The target is a DUF1877 family protein from Actinomycetes.

Target sequence: MLGVHFAVTAVQEKAWDAIHRCLTGGTLDPDAGEYPLSHAVAGGRHLHEEYYVVYVTAAEVRDVAAALRGVDRAWLRTRFDAIDDPDYAGAGDDGDFEYTWTNLADLRAFYDRAAAAGRAVVFTAT

Starting minibinder sequence: QPSYFFLFLEAKPDLSRAEKPKPPKKALRKIRKLGKSSPESKEKARKALEEALEKYGLRPPPR

Co-folded model of the target and the binder:
Amino acid sequence: MLGVHFAVTAVQEKAWDAIHRCLTGGTLDPDAGEYPLSHAVAGGRHLHEEYYVVYVTAAEVRDVAAALRGVDRAWLRTRFDAIDDPDYAGAGDDGDFEYTWTNLADLRAFYDRAAAAGRAVVFTAT
Amino acid sequence: QPSYFFLFLEAKPDLSRAEKPKPPKKALRKIRKLGKSSPESKEKARKALEEALEKYGLRPPPR
Repeated sequence: MLGVHFAVTAVQEKAWDAIHRCLTGGTLDPDAGEYPLSHAVAGGRHLHEEYYVVYVTAAEVRDVAAALRGVDRAWLRTRFDAIDDPDYAGAGDDGDFEYTWTNLADLRAFYDRAAAAGRAVVFTAT
Repeated sequence: QPSYFFLFLEAKPDLSRAEKPKPPKKALRKIRKLGKSSPESKEKARKALEEALEKYGLRPPPR
């Protein structure tokens, strides 16, 4: 049995928030954006009726990993600078961008590992 | 404690047939407020993850 638990530290809860907005269309709507980038954070299948727990299948993980390879720093910067949703609580400055990029790079590496191992992914916020 | 988790799951079982309802509005509200959540709310969110994994047979339930 090859269960691997991997926690992405998001001490500033806005990293996943900013990442999802950049990958989809600027909002936190889990139905926004297009597959496969829509599924990297919040767009998966819901597994719980009250708390945010979503699931991305092993086949979908391969598609997400491939799509994330096209997300470099310049691409992300353009999308980050375009966030204009008043509900976004991050500072929106260079420090906020750098933190977002660092976490996106970690997420991309995580999806690469999950895809290589033939694994599904669960996202939840605590 | 991290505010979110990405977990590797075993490739079997296939959860492609799991229910895919619209996101519950309670859940959306909670993730938007996560930075201000109490330790009790964070523990409940972790238990929800454990309940979901158990429901779909992904690992033994925690104690």

Every structure here, and every verdict on whether a change strengthens, weakens or preserves binding, is computed rather than measured.

## Mutant 1

In which direction does the binder's loop change Leu9→Ile push predicted binding? Nowhere; it stays about level. One branched hydrophobic side chain replaces another, and neither design settles reliably on the target, so there are no contacts to compare. The starting design remains the running best.

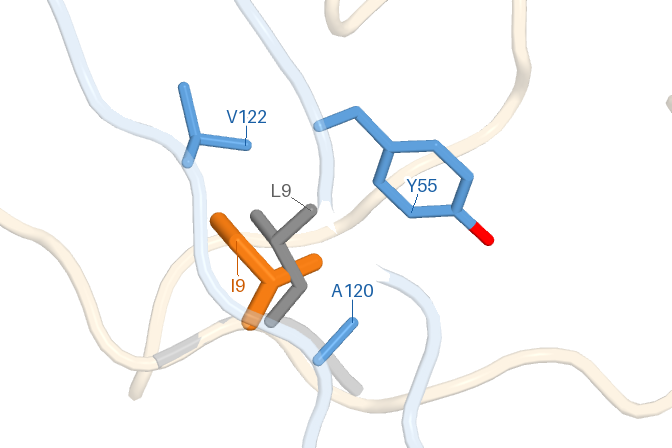
Leu9→Ile near target Tyr55, Ala120 and Val122, with the old side chain gray, the new one orange and target residues blue. The close-ups each come from a single predicted structure, whose polar contacts are dashed; the text counts only contacts that most of the models share.

## Mutant 2

What is the predicted outcome of Phe8→Ile in the binder's strand with Ile31→Leu in its first helix? An improvement. A defined binding position now emerges: Ile8 rests against target Phe110, Ala114 and Arg119, and Leu31 against target Trp16, Tyr52 and Phe123. Aliphatic side chains plausibly suit these largely hydrophobic patches, though neither change can be credited alone. Both enter the running best.

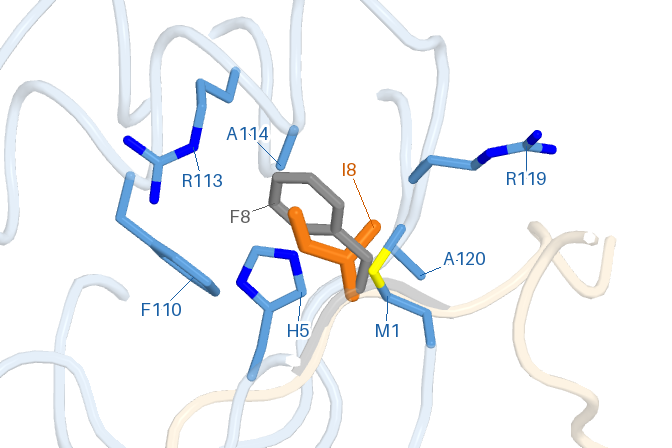
Phe8→Ile near target Phe110, Ala114 and Arg119.

## Mutant 3

Do Phe6→Asp and Ile8→Gln in the strand, with Pro21→Lys in the long loop, help or hurt? They are predicted to hurt, and the binder's placement becomes uncertain. Phe6 had nestled among target Val41, Leu107, Phe110 and Phe123, with Ile8 also on Phe110, while Pro21 only grazed target His46. Putting polar groups on that hydrophobic surface is a likely cost, although the three effects cannot be separated.

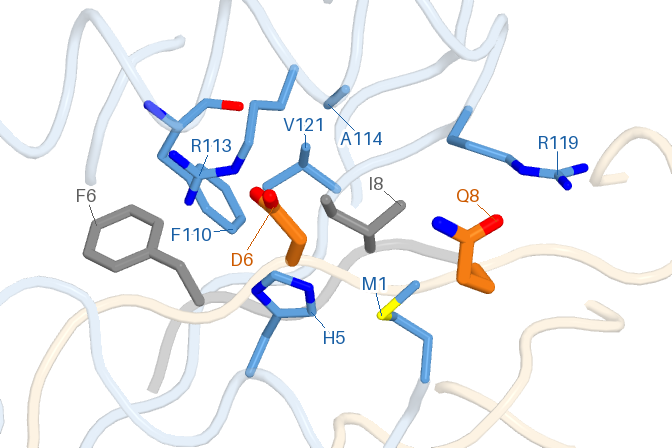
Phe6→Asp and Ile8→Gln, laid onto the earlier pose, near target Phe110, Ala114 and Val121.

## Mutant 4

Which way do Ile8→Ser and Leu9→Gln, at the strand's end, push predicted binding? Downward, and again no dependable placement remains. Serine is probably too small and polar to cover Ile8's patch around target Phe110. Leu9 had lain against target Val122 and made a backbone hydrogen bond with target Ala120; glutamine could keep such a bond but offers less hydrophobic surface. Either change may be responsible.

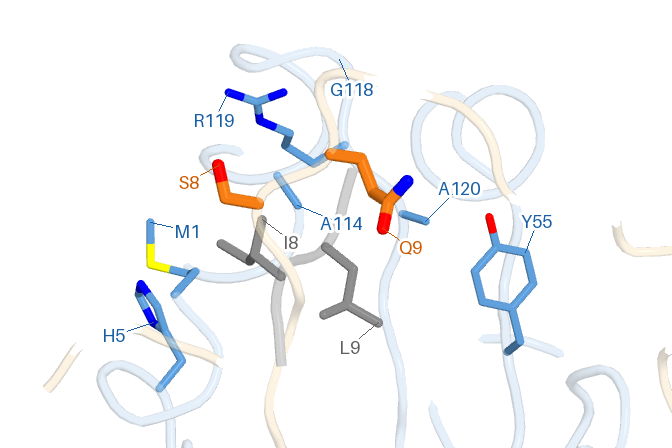
Ile8→Ser and Leu9→Gln, laid onto the earlier pose, near target Ala114, Arg119 and Ala120.

## Mutant 5

What is the predicted outcome of Ser3→Lys, just before the strand? An improvement, which the local contacts do not explain. Ser3 hydrogen-bonded to target Glu13 and Thr126, whereas Lys3 only brushes target Ala10, Thr124 and Ala125. Elsewhere, binder Pro21 settles against target His46 and binder Arg32 against target Trp16, albeit near the like-charged target Arg21, while binder Pro23 and Lys26 lose contacts. The gain may reflect this shifted fit. Lys3 joins the running best.

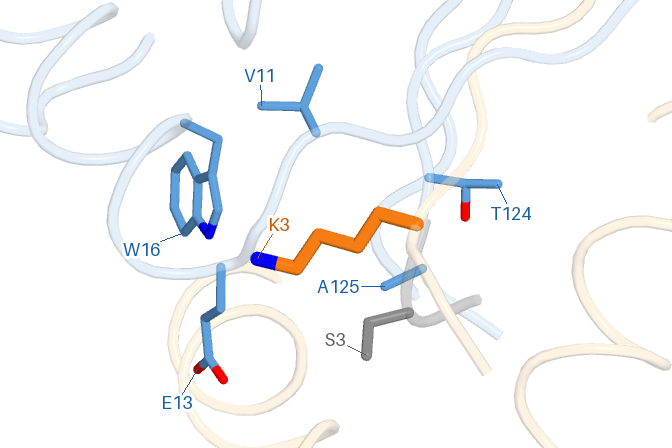
Ser3→Lys, with the old binder laid onto the new pose, near target Glu13, Thr124 and Ala125.

## Mutant 6

Do Leu9→Tyr in the loop and Leu34→Glu in the first helix help or hurt? They hurt predicted binding. Tyr9 leans on target Arg119, which Leu9 hardly reached, and the binder's strand region adds contacts. However, Leu34 lay across target Ala125 and Thr126, and Glu34 keeps only Ala125. A carboxylate may be a poor substitute for leucine there, but neither change is tested alone.

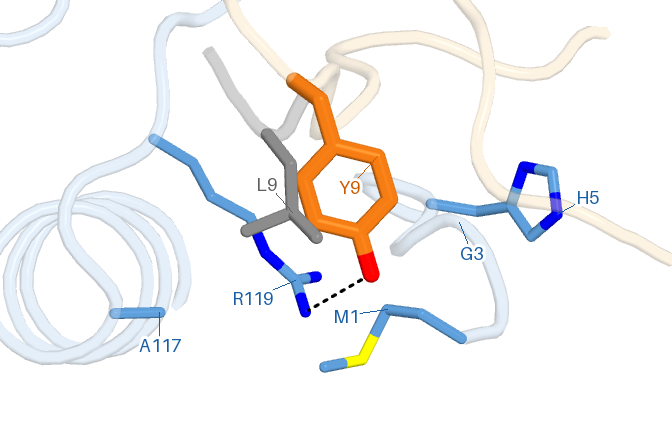
Leu9→Tyr near target His5, Ala117 and Arg119.

## Mutant 7

In which direction do Lys42→Pro and Arg46→Tyr, both in the second helix, push predicted binding? Sharply downward, leaving the binder without a clear position. Arg46 had rested on target Thr126, with Lys42 just reaching it. Proline can disrupt a helix, and the pair removes two positive charges near the target's C-terminal end; either effect could contribute.

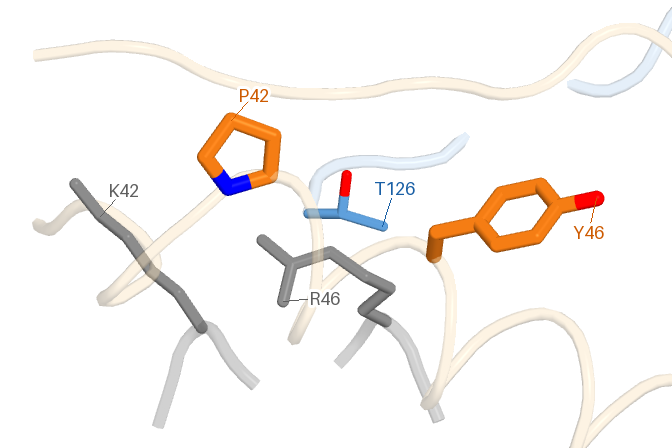
Arg46→Tyr and Lys42→Pro, laid onto the earlier pose, near target Thr126.

## Mutant 8

What is the predicted outcome of Lys3→Tyr before the strand, with Leu49→Thr and Tyr56→Ile in the second helix? A reduction. Tyr3 makes fuller contact than lysine, against target Glu13, Trp16 and Ala125. Thr49 stays on target Thr124, adding a hydrogen bond to it and contact with target Val53, and Ile56 still meets target Leu47. Yet binder Glu51 loses its hydrogen bond to target His48, and binder Pro60 leaves target Phe6. Those losses may matter, as may placing two β-branched residues in a helix.

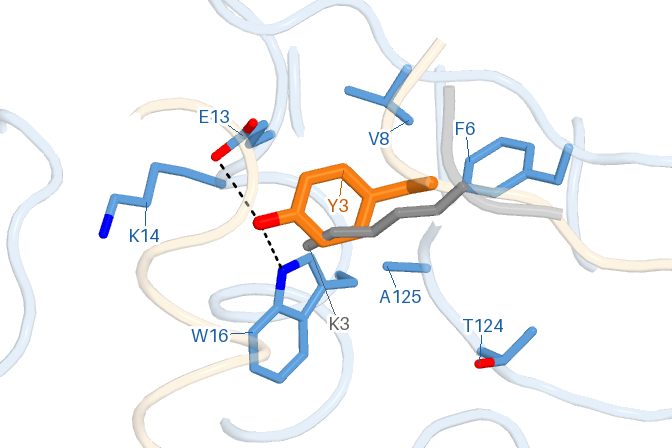
Lys3→Tyr near target Glu13, Trp16 and Ala125.

## Mutant 9

Does Tyr4→Met, in the strand, help or hurt? It is predicted to hurt. Tyr4 only skimmed target Thr9, Phe123 and Thr124, while Met4 lies against target Trp16, Phe123 and Ala125 and forms a backbone hydrogen bond with target Val11. These richer contacts do not account for the decline, although binder Pro21 does lose its hold on target His46.

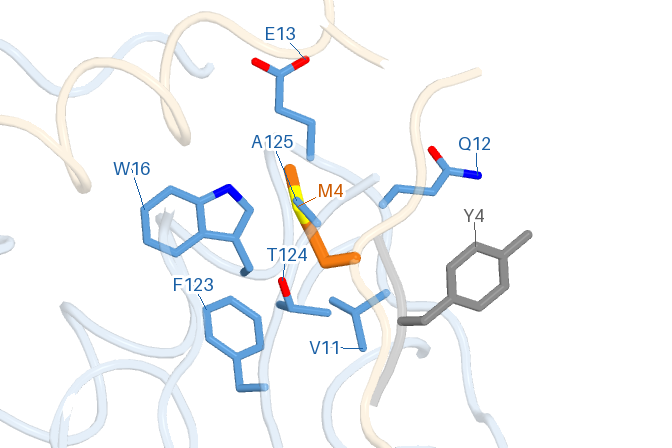
Tyr4→Met, with the old binder laid onto the new pose, near target Val11, Trp16, Phe123 and Ala125.

## Mutant 10

Which way does Leu15→Ile, in the long loop, push predicted binding? Upward. Leu15 touched target Arg45 and Tyr55; Ile15 keeps only Tyr55, and binder Phe6 gains contact with target Thr9. Isoleucine's branching next to the backbone may steady the loop while preserving its hydrophobic character, though the contacts give no clear explanation. Ile15 is carried into the running best.

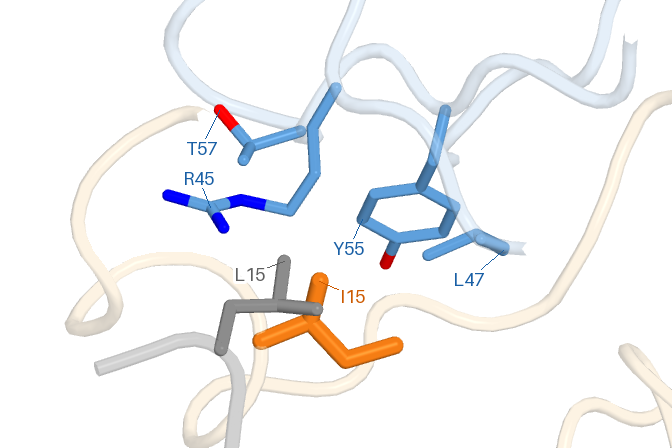
Leu15→Ile near target Arg45, Leu47 and Tyr55.

## Mutant 11

What is the predicted outcome of Ala18→Leu and Lys22→Gln in the long loop, with Ala27→Val in the first helix? A large reduction, and the binding position is no longer well defined. Ala18 and Lys22 had no lasting contact with the target, but Ala27 sat against target Tyr51 and Tyr52. Valine may crowd those rings and suits helices less well, though the loop changes could share the blame.

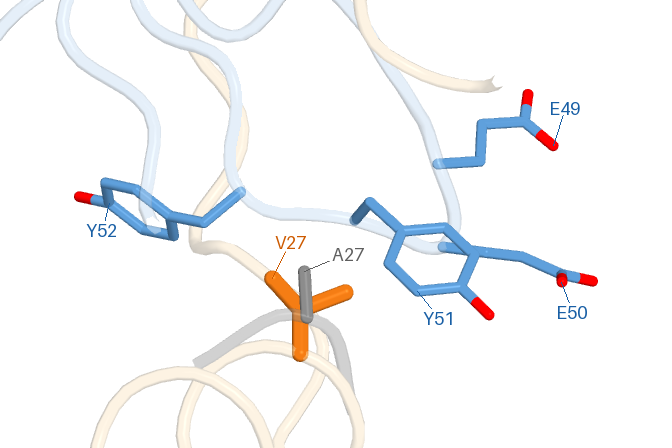
Ala27→Val near target Glu50, Tyr51 and Tyr52.

## Mutant 12

Do Pro21→Asn in the long loop and Ala45→Thr in the second helix help or hurt? They hurt predicted binding badly. Asn21 stays against target His46 and adds a hydrogen bond to its backbone, but lacks proline's rigidity. Thr45 keeps alanine's contact with target Thr126 and loses target Tyr51. Binder Ala27 and Lys30 gain contact with target Glu50, while binder Tyr4 loses its backbone bond to target Val11. A looser loop or a crowded helix could underlie this rearrangement.

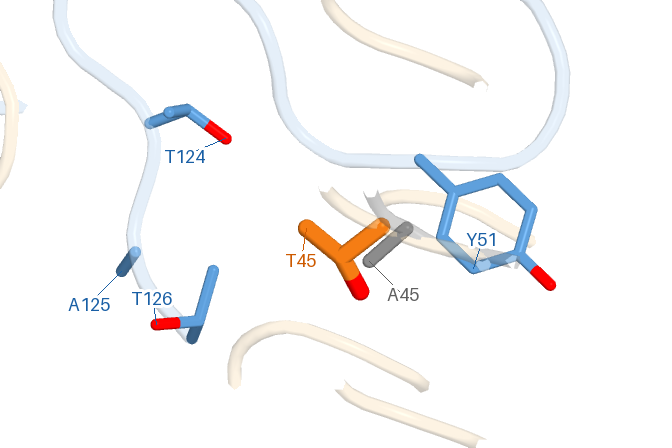
Ala45→Thr near target Tyr51 and Thr126.

## Mutant 13

In which direction does the strand change Tyr4→Phe push predicted binding? Downward. In the running best, Tyr4 now lies among target Val11, Glu13, Trp16, Phe123 and Ala125, with a backbone hydrogen bond to Val11. Phe4 loses Val11 and Phe123. Since methionine also fares worse, tyrosine's hydroxyl-bearing ring may fit best, although no hydrogen bond from the hydroxyl to the target appears.

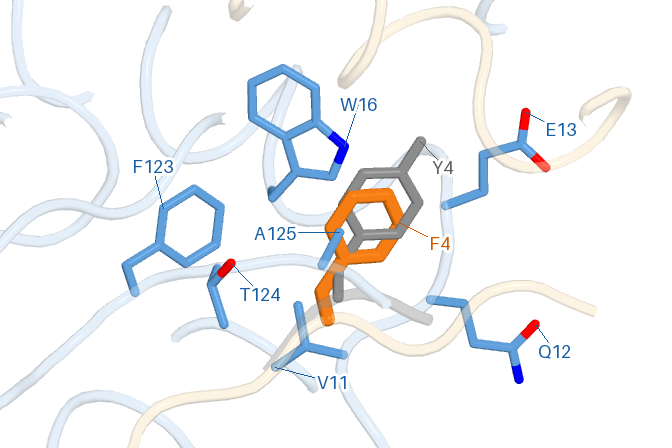
Tyr4→Phe near target Val11, Glu13, Trp16 and Phe123.

## Mutant 14

What is the predicted outcome of the loop change Ala18→Leu alone? A reduction. Alanine made no persistent contact, and leucine only grazes target Arg45 and Leu47. Meanwhile binder Phe6 loses its contact and backbone hydrogen bond with target Thr9, so the extra bulk seems to buy little and may disturb the fit. The drop is milder than in mutant 11, suggesting that the other changes there added to the cost.

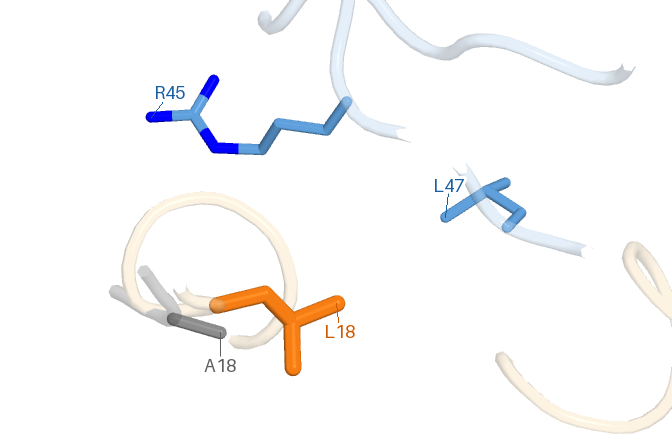
Ala18→Leu near target Arg45 and Leu47.

## Mutant 15

Does the loop change Pro21→Asn alone help or hurt? It is predicted to hurt greatly. Proline sat firmly against target His46, whereas asparagine only brushes target Arg45 and His46. Binder Leu7 and Pro60 also leave target Phe6, and binder Arg32 leaves target Trp16. Proline's ring probably shapes the loop as well as touching the target. This change could by itself account for mutant 12's fall, leaving the effect of Thr45 unknown.

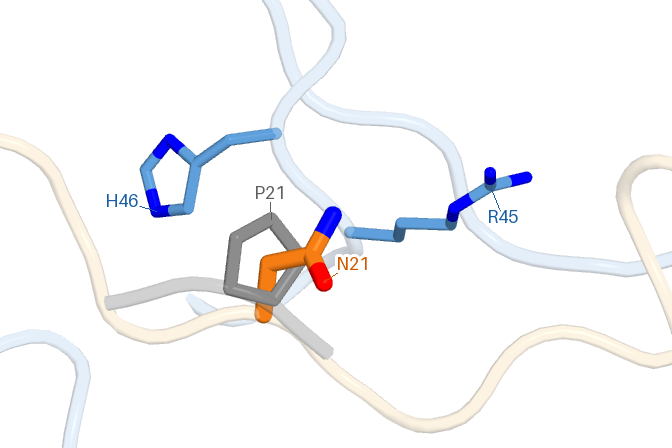
Pro21→Asn near target Arg45 and His46.

## Mutant 16

Which way do Phe6→Leu in the strand and the loop changes Ile15→Gln and Leu58→Asp push predicted binding? Steeply downward, with no reliable placement left. Phe6 filled a hydrophobic site including target Val41, Leu107, Phe110, Val121 and Phe123, while Ile15 and Leu58 both rested on target Tyr55. Leucine may underfill the first site, and polar groups may suit the second poorly, but their shares are unknown.

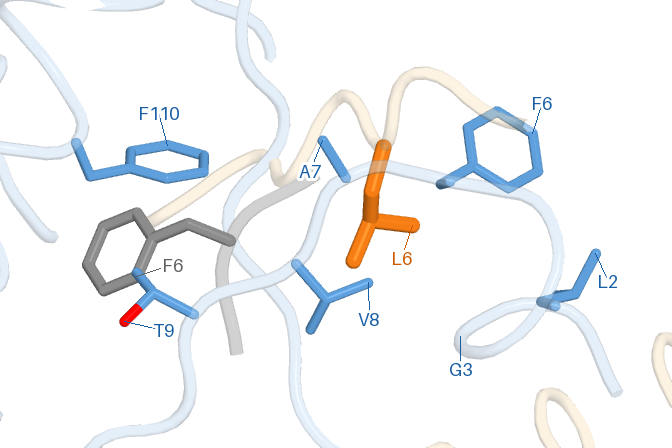
Phe6→Leu, laid onto the earlier pose, near target Phe6, Thr9 and Phe110.

## Mutant 17

What is the predicted outcome of Phe5→Tyr in the strand, Lys12→Glu in the long loop and Lys42→Arg in the second helix? An improvement. Tyr5 touches less of the target than phenylalanine did, but keeps the backbone bond with target Thr124 and adds a hydrogen bond to target Thr126. Arg42 retains lysine's contact with Thr126 and bonds to its backbone. Glu12 trades a backbone bond to target Tyr55 for contact with target Thr57 and a bond to the backbone of target Ala58. Binder Pro13 moves onto target Leu47 and Tyr55 as Ile15 leaves Tyr55. The new polar links plausibly help, though none is isolated. All three changes enter the running best.

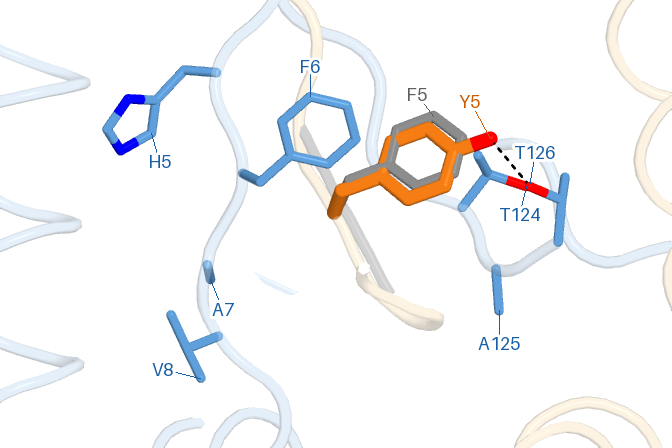
Phe5→Tyr near target Thr124, Ala125 and Thr126.

## Mutant 18

Do Tyr4→Phe in the strand and Arg63→Gln at the binder's tail help or hurt? They hurt predicted binding severely. Phe4 again loses tyrosine's contact with target Phe123, despite gaining contact with target Glu13 and a backbone bond with target Val11. The salt bridge from binder Lys30 to target Glu50 also disappears. Neither residue at position 63 holds steady contact. Mutant 13 casts suspicion on Phe4, but the lost positive charge may contribute.

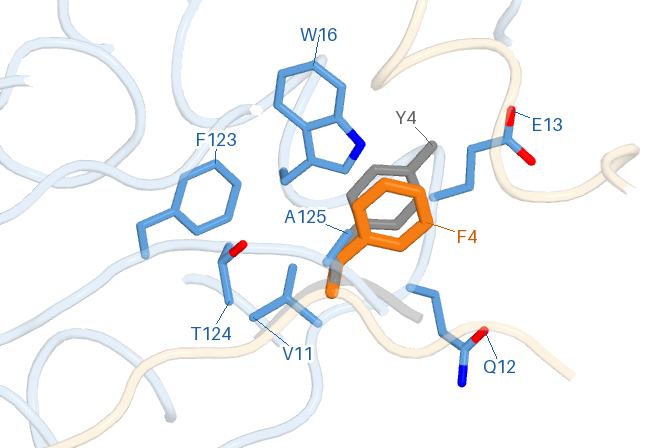
Tyr4→Phe near target Glu13, Trp16, Phe123 and Ala125.

## What the predictions favor

The overall best is mutant 17, which has a well-defined modelled interface and far better predicted binding than the start. It carries Ser3→Lys, Phe5→Tyr, Phe8→Ile, Lys12→Glu, Leu15→Ile, Ile31→Leu and Lys42→Arg.

Final sequence: QPKYYFLILEAEPDISRAEKPKPPKKALRKLRKLGKSSPESREKARKALEEALEKYGLRPPPR

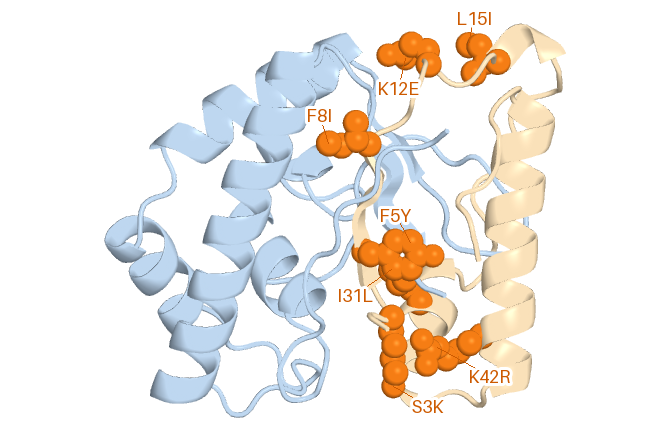
The final complex, with the target pale blue, the binder pale orange and side chains that differ from the start as orange spheres.

The predictions favor a binder strand that pairs, backbone to backbone, with target residues 120 to 126. Along it, they favor tyrosine at position 4 against target Trp16 and Phe123, and hydrophobic Phe6 and Ile8 around target Phe110, followed by Leu9 on target Val122. Lysine at position 3 and isoleucine at 15 each help, for reasons the contacts leave unclear.

In the long loop, Pro21 holds against target residues 46 to 49. The helices supply Leu31 for target Trp16, Tyr52 and Phe123, and small Ala27 and Ala45 against target Tyr52 and Tyr51. Polar links complete the interface: binder Tyr5 and Arg42 to target Thr126, binder Lys30 to target Glu50, and binder Arg32 to target Asp87.

The clearest things to avoid are replacing Tyr4 with methionine or phenylalanine, replacing Pro21 with asparagine, and enlarging Ala18 to leucine. Combined changes also caution against polar residues at hydrophobic contacts, proline in the second helix, and bulk at the helical alanines. Extra contacts at a changed position do not by themselves mean better predicted binding.